# Reading a minibinder's interface with a DeoR family regulator

The starting design is a helical minibinder of 65 residues that rests its first and third helices against a DeoR family transcriptional regulator from Gammaproteobacteria. All structures and binding effects described here are computed, not measured.

Target sequence: MLKATRQDALLRQLESAGSIGAAEAAEHLGVSEDTVRRDLRELEAAGTLQRVHGGAIPRATPPASYAQRARAAQPGKDSIAQRAAALACDGQLLFLDGGSTALNVARSLSPALHATVVTNAPAVAALLIDHPGVTVYLAGGELNKDLGVTLGSDTTRFLGSFRADISFIGVCALDPDAGLTIPSPQELATKRLMISQSTLVVALADARKLGHAFPYVVAPADAVTDLVTDSEAPKQQLAAYRRLGINIHQ

Starting binder sequence: MSSQRDTLWQAKQLREAVREALARGGSPEEVEAQKERLRELYAQADPDHRYVRSQRAKIRRLLAQ

This is the structural model for those sequences.
């Protein structure tokens, strides 16, 4: 297997799984563990990941640009968003987080829904201009262009003025033991605020986001009330979340 | 519906306060008072509400600590 092809596979695993175990990657790729360690050293030197004991994690830098993530959103991969949007009822106040999955939730809200949406994502607010029954509050603050959301103390102060029935939280990683975690501290305050100020906390995570952890802890797993995931999440894996009292929507 | 919404929101806030107090070793009197208030809020809540049904086991475990 060519080195470039092998290194691309490692980067894809990092993107999908949130971490790389060197021994596990070696077994999967059919190469020695020393080969994987050399690859990880080269990828770290190139700035594409950060090595840790036994493997690698994403660098503590902002992820791909918002425009890149928005273009990657695909029709037919909206099953999470459609199931999540169906949880909204008339008269509710909803927090919508940022990210492509939360944007797709906004797109999937029934035209007949009469509710209030509070968001720190300008793209969510813009999409809902055309929704006939939803009132929208858009939190101001400094726009983070890579994440596509407003952040900072003005943002959290504004969001803190609301008591939400549901928050829809985009997930980077959710694990039964490590909790809901993110790769950088920039969104800690806003995600924690949305979670604390809502009755139902709906985590939006495809199977790739499950069973992994990043360094920054947003909340323990049992702060999540509902997990909406895709059909690819193995039922055996989901059992651990159910034991924590999390409702699974698959 | 507004009274159930308020009851559930308060129950969620109090559950988090109890969890934090237990974790930091809060005064036994404070913790027991918070637990009693949480029991009262759950007794007022609609037992068929989605939040109540999903959280019942978690609340039972918390109150038993």
């Amino acid at each position: 297997m060519l080195k470039a092809t092998r290194q691309d596979a490692l980067l894809r695993q990092l993107e999908s799984a949130g971490s790389i175990g060197a021994a596990e990657a070696a077994e999967h790729l059919g190469v020695s563990e020393d080969t994987v360690r050399r690859d990880l050293r080269e990828l770290e030197a190139a700035g594409t990941l950060q090595r840790v004991h036994g493997g690698a994690i994403p660098r503590a830098t902002p992820p791909a640009s918002y425009a890149q993530r928005a273009r990657a959103a695909q029709p037919g991969k909206d099953s999470i968003a459609q199931r999540a949007a169906a949880l909204a009822c008339d008269g509710q106040l909803l927090f919508l987080d940022g990210g492509s999955t939360a944007l797709n939730v906004a797109r999937s809200l029934s035209p007949a829904l009469h509710a209030t949406v509070v968001t720190n994502a300008p793209a969510v607010a813009a999409l809902l201009i055309d929704h006939p029954g939803v009132t929208v509050y858009l939190a101001g603050g400094e726009l983070n262009k890579d994440l596509g959301v407003t952040l900072g103390s003005d943002t959290t102060r504004f969001l803190g003025s609301f008591r939400a029935d549901i928050s829809f939280i985009g997930v980077c990683a959710l694990d039964p033991d490590a909790g809901l975690t993110i790769p950088s501290p920039q969104e800690l305050a806003t995600k924690r605020l949305m979670i604390s100020q809502s009755t139902l906390v709906v985590a939006l995570a495809d199977a790739r986001k499950l069973g992994h952890a990043f360094p920054y802890v947003v909340a323990p797993a049992d702060a999540v009330t509902d997990l909406v995931t895709d059909s690819e999440a193995p039922k055996q894996q989901l059992a651990a979340y159910r034991r924590l009292g999390i409702n699974i929507h698959q | 519906m507004s009274s159930q919404r308020d009851t559930l929101w308060q129950a969620k806030q109090l559950r988090e306060a109890v969890r934090e107090a237990l974790a930091r070793g809060g005064s036994p009197e404070e913790v027991e008072a918070q637990k009693e208030r949480l029991r009262e809020l759950y007794a007022q809540a609609d037992p068929d509400h989605r939040y109540v049904r999903s959280q019942r086991a978690k609340i039972r475990r918390l109150l038993a600590q």

On binder helix 1, Arg5 and Asp6 form salt bridges with the target's Asp165 and Arg163, and Trp9 lies against Arg163. Lys12 hydrogen-bonds to the target backbone at Ile195 and Ser198, Gln13 does so at Ser196, and Arg19 pairs with target Asp222. On helix 3, Tyr51 rests on target Thr199, Leu200 and Thr225, while Lys58 reaches target Asp222 and Gly245.

Each mutant is built on, and compared with, the best design so far, called the template. Mutations are always in the binder, and residues numbered above 65 always belong to the target.

## Helix 3 and the target's loops

What happens to predicted binding with Lys58Asn is that it goes up sharply. The lysine hydrogen-bonds to the backbone of target Asp222, whereas the shorter, neutral asparagine stays against Asp222 and bonds to the backbone of Leu244. Binder Ser54 also gains contacts with Thr225 and Gly245, and His49 replaces Tyr51 against Leu200, which suggests that helix 3 settles into a better position. This mutant becomes the template.

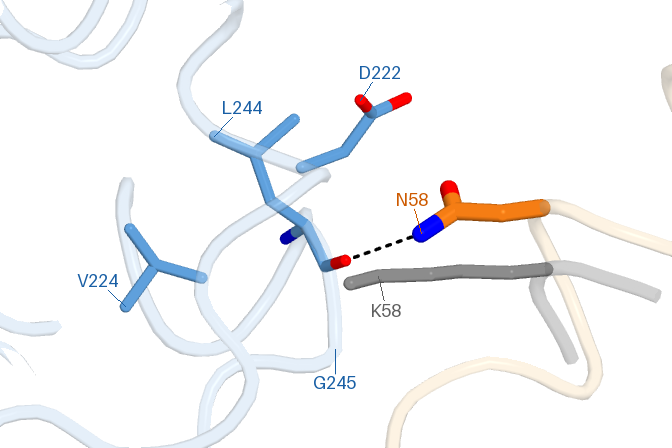
Lys58Asn beside target Asp222, Leu244 and Gly245, with the old side chain in gray, the new one in orange and target residues in blue. Each close-up shows one of several predicted models, with close polar atoms joined by dashes; the text follows the consensus of the predictions, so the two can differ.

With Arg50Ala and Ala57Gly, the predicted affinity of the binder for the target rises. Position 50 gives up a salt bridge to target Asp226 but still touches Leu200, and its backbone now bonds to Asn247. Ser54 adds a bond to the backbone of Thr225, while position 57 has no lasting contact before or after. Smaller side chains may let the helix lie closer, though neither mutation is tested alone. Both are carried forward.

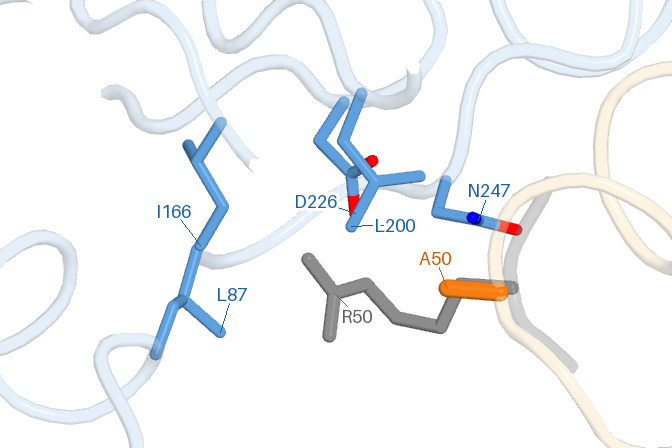
Arg50Ala near target Leu200, Asp226 and Asn247.

Where Arg15Tyr, Ala50Arg, Asn58Gln and Arg60Lys are made, this binder's modelled affinity slips. Tyr15 trades a salt bridge with target Asp222 for a bond to its backbone, and Gln58 bonds to the backbone of Asp222 and Val224 instead of Leu244. Arg50 leaves Leu200 and Asn247 for Cys89, and position 60 stays clear of the target. Ser54 loses Thr225, so a displaced helix 3 may contribute. The template is unchanged.

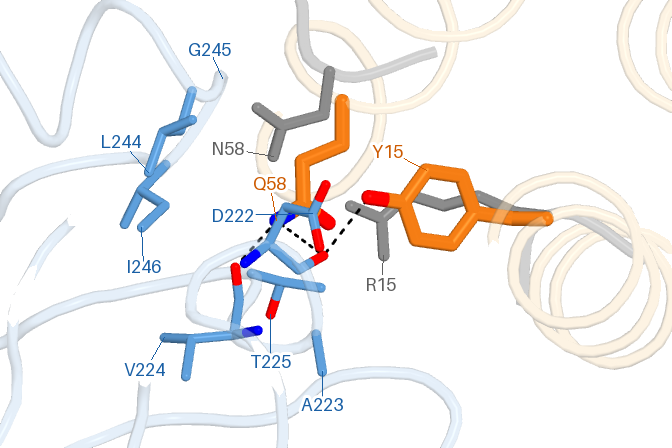
Asn58Gln and Arg15Tyr near target Asp222, Val224 and Leu244, with the old binder laid onto the new pose.

## Helix 1 and its partners on helix 3

Per the model, Lys12Arg probably lowers affinity for the target a great deal. Arginine keeps the bonds to the target backbone at Ile195 and Ser198 and adds others at Thr199 and Ala223. Yet on helix 3, His49, Ala50 and Ser54 all lose contacts. The broad guanidinium group may fit only by shifting the binder, so extra hydrogen bonds need not mean a better interface.

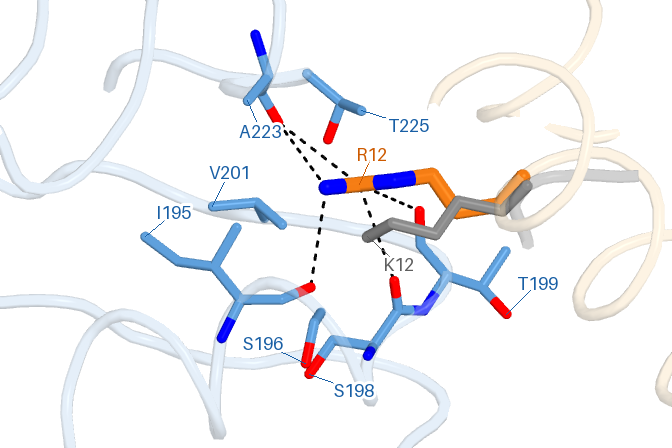
Lys12Arg among target Ile195, Ser198, Thr199 and Ala223.

Computed binding goes down steeply with Asp6Leu, Leu8Met, Arg15Asn and Arg53His. In the template, Asp6 and Arg15 form salt bridges with target Arg163 and Asp222, while Leu8 and Arg53 only graze the surface. The mutant cannot be placed reliably, so its contacts are unknown. Removing both charge pairs is a plausible cause.

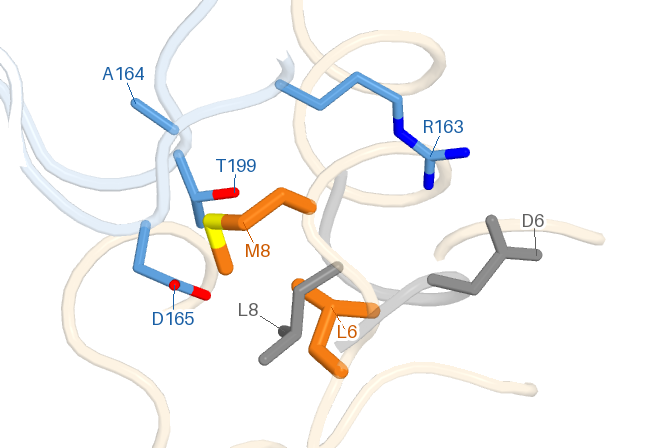
Leu8Met and Asp6Leu near target Arg163, Asp165 and Thr199, with the mutant laid onto the template's pose.

With Lys12Arg and Asn58Leu, predicted affinity falls a long way. Arg12 retains the lysine's backbone bonds and presses against target Ser196, Ser198 and Thr199. Leu58 drops the bond to Leu244, nestles against Asp222, Thr225 and Gly245, and bonds to Gly245 through its backbone. Elsewhere, Arg15 loses its salt bridge. Since Lys12Arg is very costly alone, this mutant says little about the leucine.

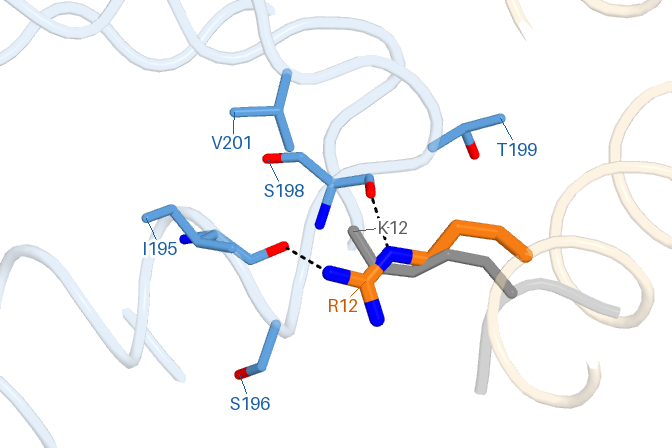
Lys12Arg beside target Ile195, Ser196, Ser198 and Thr199.

Where Leu8Ala, Ala50Arg, Gln55Lys and Asn58Gln are made, expected affinity drops heavily. Position 8 still only brushes target Thr199. Arg50 turns from Leu200 and Asn247 to Leu87, Lys55 bonds to the backbone of Thr199 instead of Asp222, and Gln58 exchanges Leu244 for Asp222 and Val224. As in the earlier mutant containing Arg50 and Gln58, Ser54 comes away from Thr225, but no single mutation can be blamed.

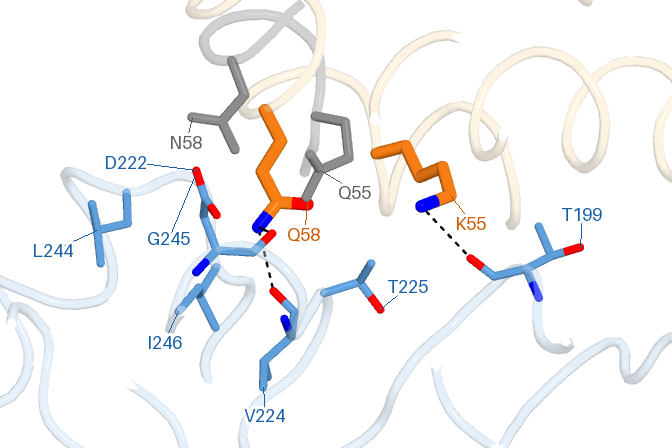
Asn58Gln and Gln55Lys near target Thr199, Asp222, Val224 and Thr225.

## The middle of helix 3 and the start of helix 1

Per the model, Arg5Asn with Ser54Asn probably lowers affinity substantially. The short, neutral Asn5 loses the salt bridge to target Asp165 and the bond to the backbone of Gly91. Asn54 touches Gly245 and Asn247 but lacks serine's bonds to the backbone of Thr225 and Gly245, and Ala50 loses its contacts too. Either helix could account for the decline.

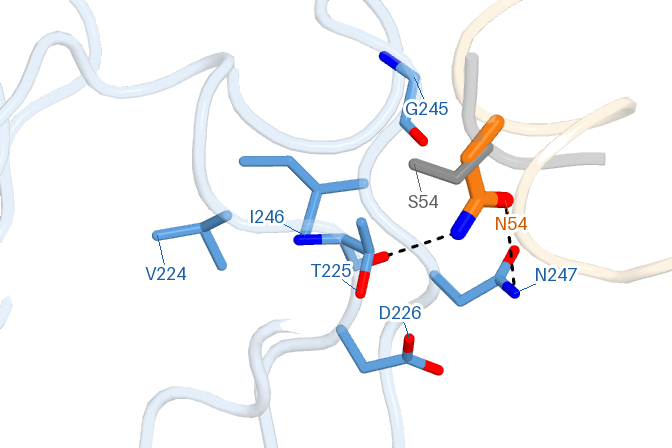
Ser54Asn among target Thr225, Gly245 and Asn247.

What happens to predicted binding with Arg5Tyr and Ser54His is that it goes far down. Tyr5 lies against target Arg163 and bonds to its backbone, leaving Asp165 without this charge partner. His54 keeps the bond to Gly245 but swaps the one to Thr225 for Asp222, while Ala50 and Gln55 lose hydrogen bonds. The new contacts apparently do not repay those lost.

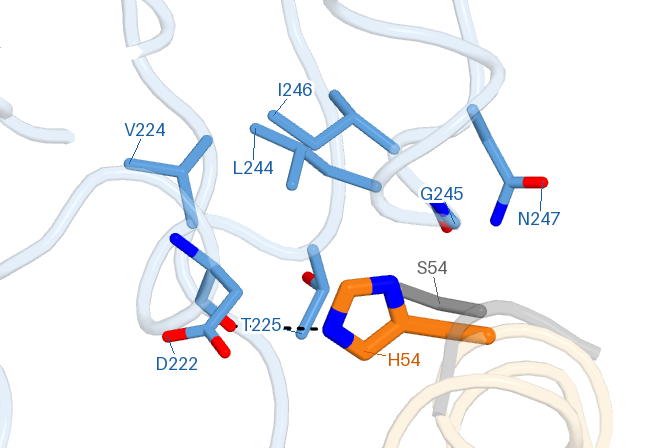
Ser54His beside target Asp222, Thr225 and Gly245.

With Trp9Arg and Lys12Thr, the binder's computed affinity falls markedly, and no dependable bound arrangement emerges. Arg9 would put a positive charge where the tryptophan ring lies against the target's positive Arg163. Threonine is probably too short to reach the backbone at Ile195 and Ser198. Both explanations are inferred from the template.

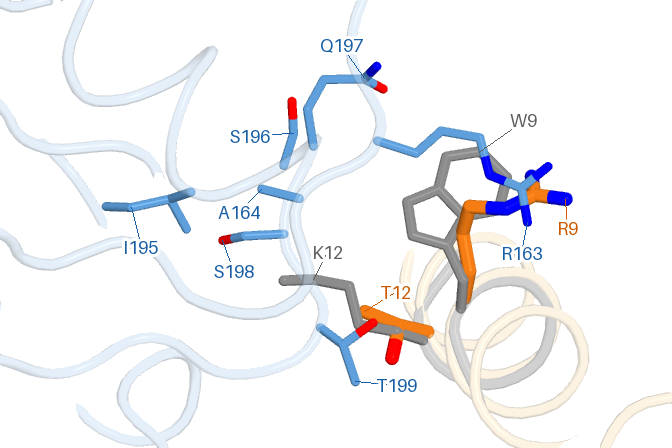
Lys12Thr and Trp9Arg near target Arg163, Ile195 and Ser198, with the mutant laid onto the template's pose.

Where Asp6Glu and Ala50Pro are made, this binder's predicted affinity is roughly preserved. Glutamate maintains the salt bridge to target Arg163. Proline, like alanine, sits on Leu200 and bonds to Asn247 through its backbone. An acid at position 6 and a compact residue at position 50 seem to do the same jobs as before, and neither mutation is adopted.

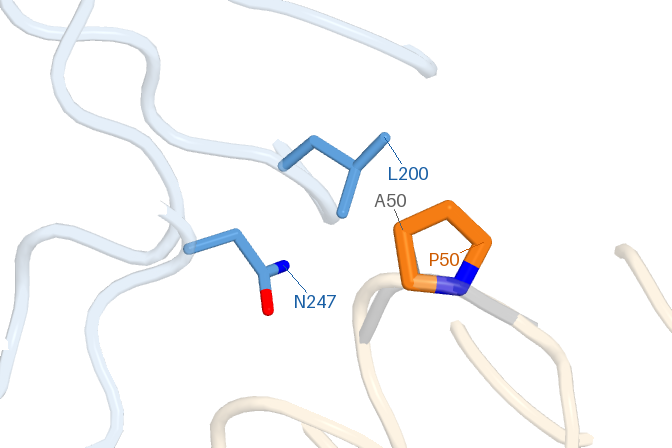
Ala50Pro next to target Leu200 and Asn247.

Per the model, Ser54Tyr probably cuts affinity severely. The ring leans on target Asn247, but serine's bonds to the backbone of Thr225 and Gly245 disappear, and Ala50 parts from Leu200 and Asn247. The likely reason is that the helix runs too close to the target here to accommodate an aromatic ring.

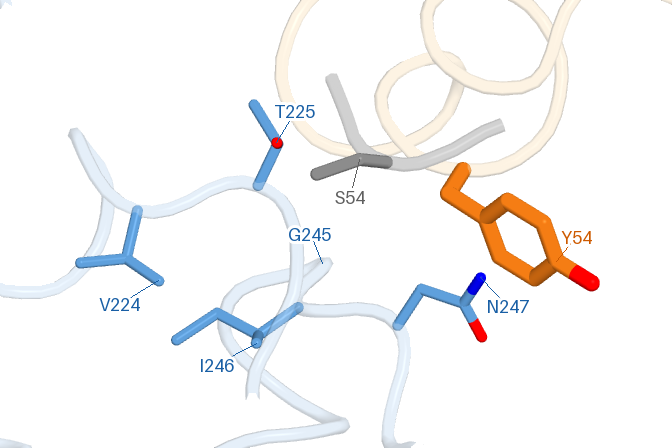
Ser54Tyr near target Thr225, Gly245 and Asn247.

Modelled binding goes down sharply with Ser54His alone. Histidine still touches target Thr225 and bonds to the backbone of Asp222 and Gly245, but the bond to Thr225 is gone, as is Gln55's bond to Asp222. Bulk again looks like the trouble. This mutation could by itself explain the large loss seen when it is paired with Arg5Tyr, so the effect of Tyr5 remains open.

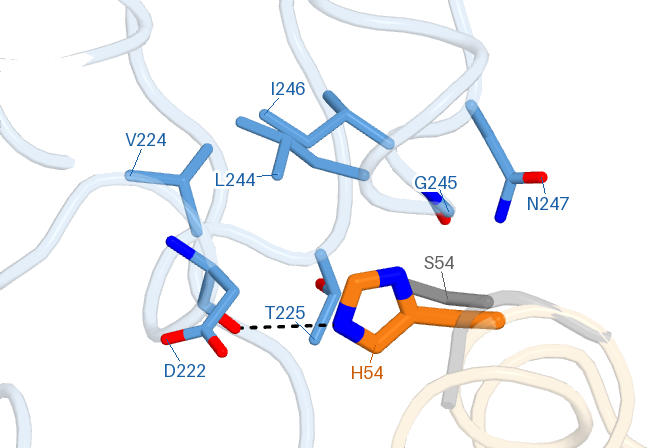
Ser54His among target Asp222, Thr225, Gly245 and Asn247.

## The surface around target Asp222

With Asn58Tyr, the predicted affinity of the binder falls. Tyrosine bonds to target Asp222 and touches Gly245, at the price of the bond to the backbone of Leu244. Arg15 also loses its salt bridge to Asp222, and His49 and Ala50 leave Leu200. The rigid ring may disturb the seating of both helices.

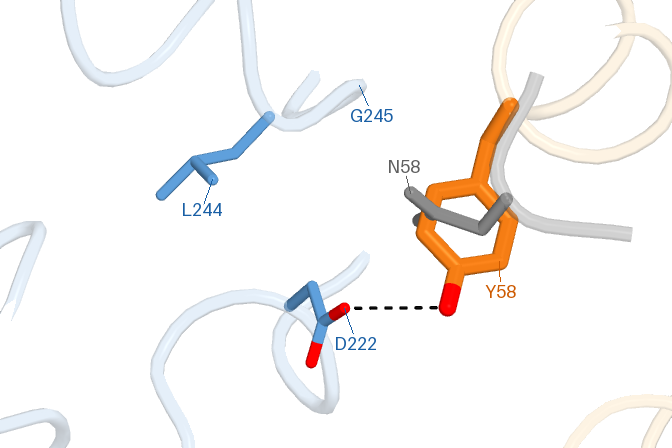
Asn58Tyr beside target Asp222, Leu244 and Gly245.

Where Gln13Lys, Arg15Tyr, Gln55Leu and Asn58Leu are made, this binder's predicted affinity climbs. Lys13 keeps the bond to the backbone of target Ser196, and Tyr15 replaces the salt bridge to Asp222 with a bond to its backbone. Leu55 gives up its own bond to Asp222 and only skims the target. Leu58 lets go of Leu244, fits against Asp222, Thr225 and Gly245, and forms a backbone-to-backbone bond with Gly245.

Binder Arg19 also gains contacts with Pro220 and Asp222, although Ala50 loses Leu200 and Asn247. Closer packing around Asp222 may outweigh the losses. Tyr15 and Leu58 have each appeared in a poorer mutant, so the credit belongs to the combination, which becomes the template.

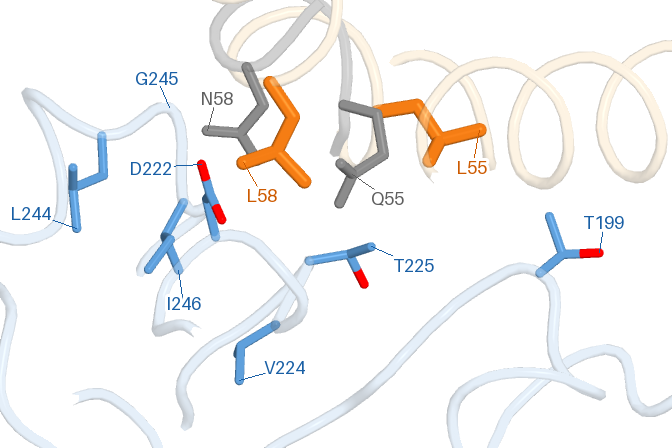
Asn58Leu and Gln55Leu near target Thr199, Asp222, Thr225 and Gly245, with the old binder laid onto the new pose.

Per the model, combining Asp6Asn, Lys12Asn, Ser54Asn and Arg61Trp probably lowers affinity drastically. In the new template, Ser54 touches target Leu200 and bonds to Asp226, while Arg61 pairs with Asp222 and rests on Leu244. The mutant alters both sites and removes the charges of Asp6 and Lys12. Its placement is too uncertain to show which loss matters most.

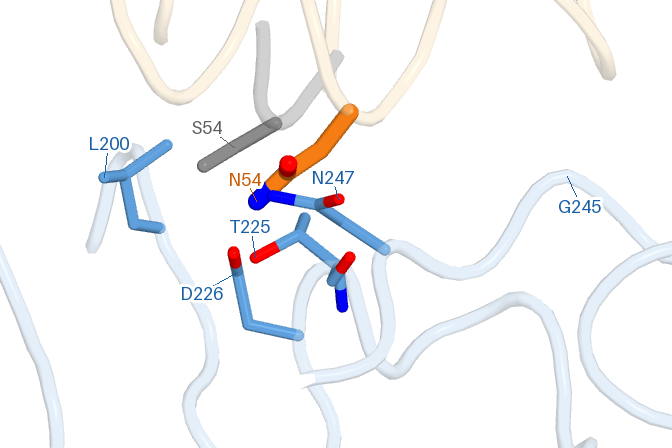
Ser54Asn near target Leu200, Thr225 and Asp226, with the mutant laid onto the template's pose.

What happens to computed binding with Ala23Arg is that it more or less stays put. Alanine has no stable contact, whereas arginine reaches target Pro220 and forms a salt bridge with Asp222. The contacts do not explain the lack of gain, though Asp222 already has Arg19 and Arg61 beside it. The template keeps Ala23.

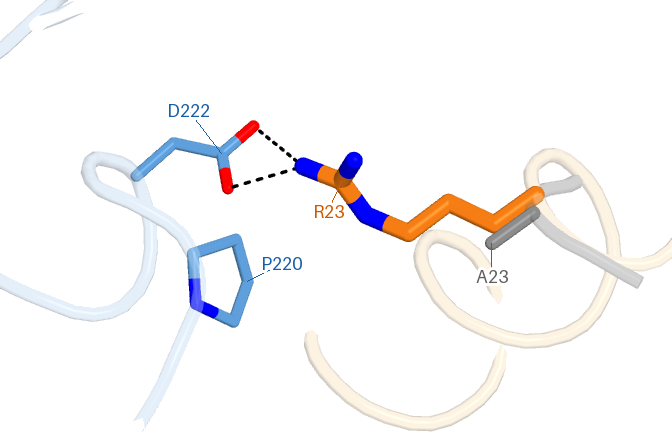
Ala23Arg next to target Pro220 and Asp222.

With Ser54Ala, the binder's expected affinity falls. Alanine still touches target Leu200, and its backbone bonds to Asn247, but it has no hydroxyl to bond with Asp226. Small size alone therefore seems insufficient at this position, and the serine stays.

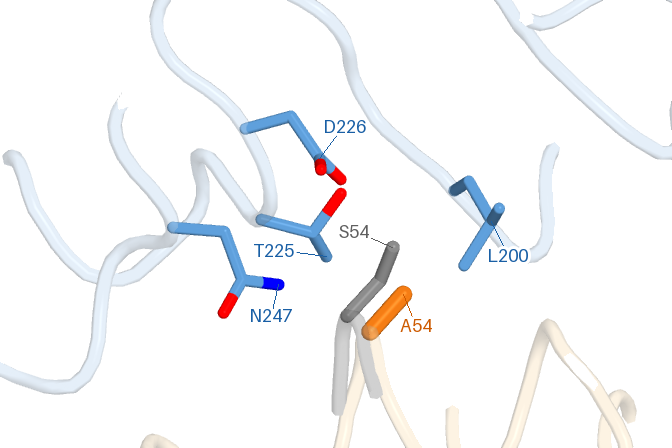
Ser54Ala among target Leu200, Asp226 and Asn247.

## The interface as a whole

The best design overall carries Gln13Lys, Arg15Tyr, Arg50Ala, Gln55Leu, Ala57Gly and Lys58Leu, the last reached by way of asparagine. It is predicted to bind far better than the starting design, and its interface is modelled with confidence.

Final binder sequence: MSSQRDTLWQAKKLYEAVREALARGGSPEEVEAQKERLRELYAQADPDHAYVRSLRGLIRRLLAQ

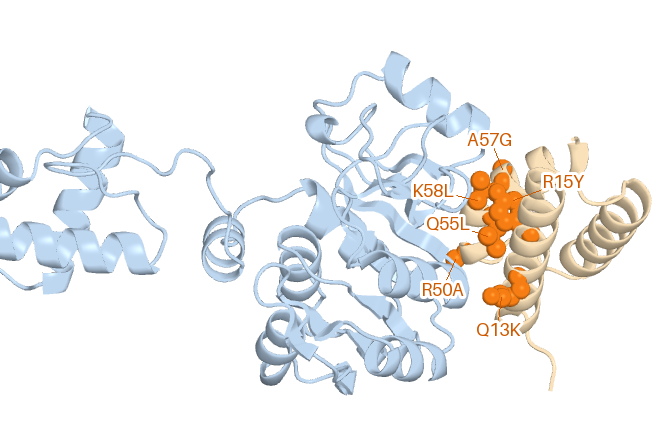
The final complex, with the target in pale blue, the binder in pale orange and side chains that differ from the start as orange spheres.

The predictions favor a binder that reaches this target's exposed backbone with side chains of suitable size. The clearest cases are binder Lys12, which bonds to target Ile195 and Ser198, and Ser54, whose small hydroxyl group fits beside Thr225 and Asp226. Arginine at position 12 and aromatic rings at position 54 are strongly disfavored, and even alanine at 54 lowers predicted affinity.

On helix 1, the favored designs keep a positive Arg5 facing target Asp165, with an acid at position 6 and the flat ring of Trp9 against Arg163, although these positions are only ever changed alongside others. On helix 3, they carry a compact residue at position 50 and a neutral, medium-sized one at 58. Asparagine does better there than lysine or tyrosine, and leucine is favored together with Lys13, Tyr15 and Leu55. Binder Tyr15, Arg19 and Arg61 surround target Asp222, where another arginine brings no clear predicted benefit.

Above all, the predictions argue against removing several charged contacts at once, and against larger side chains that gain local bonds while pulling their neighbours off the target.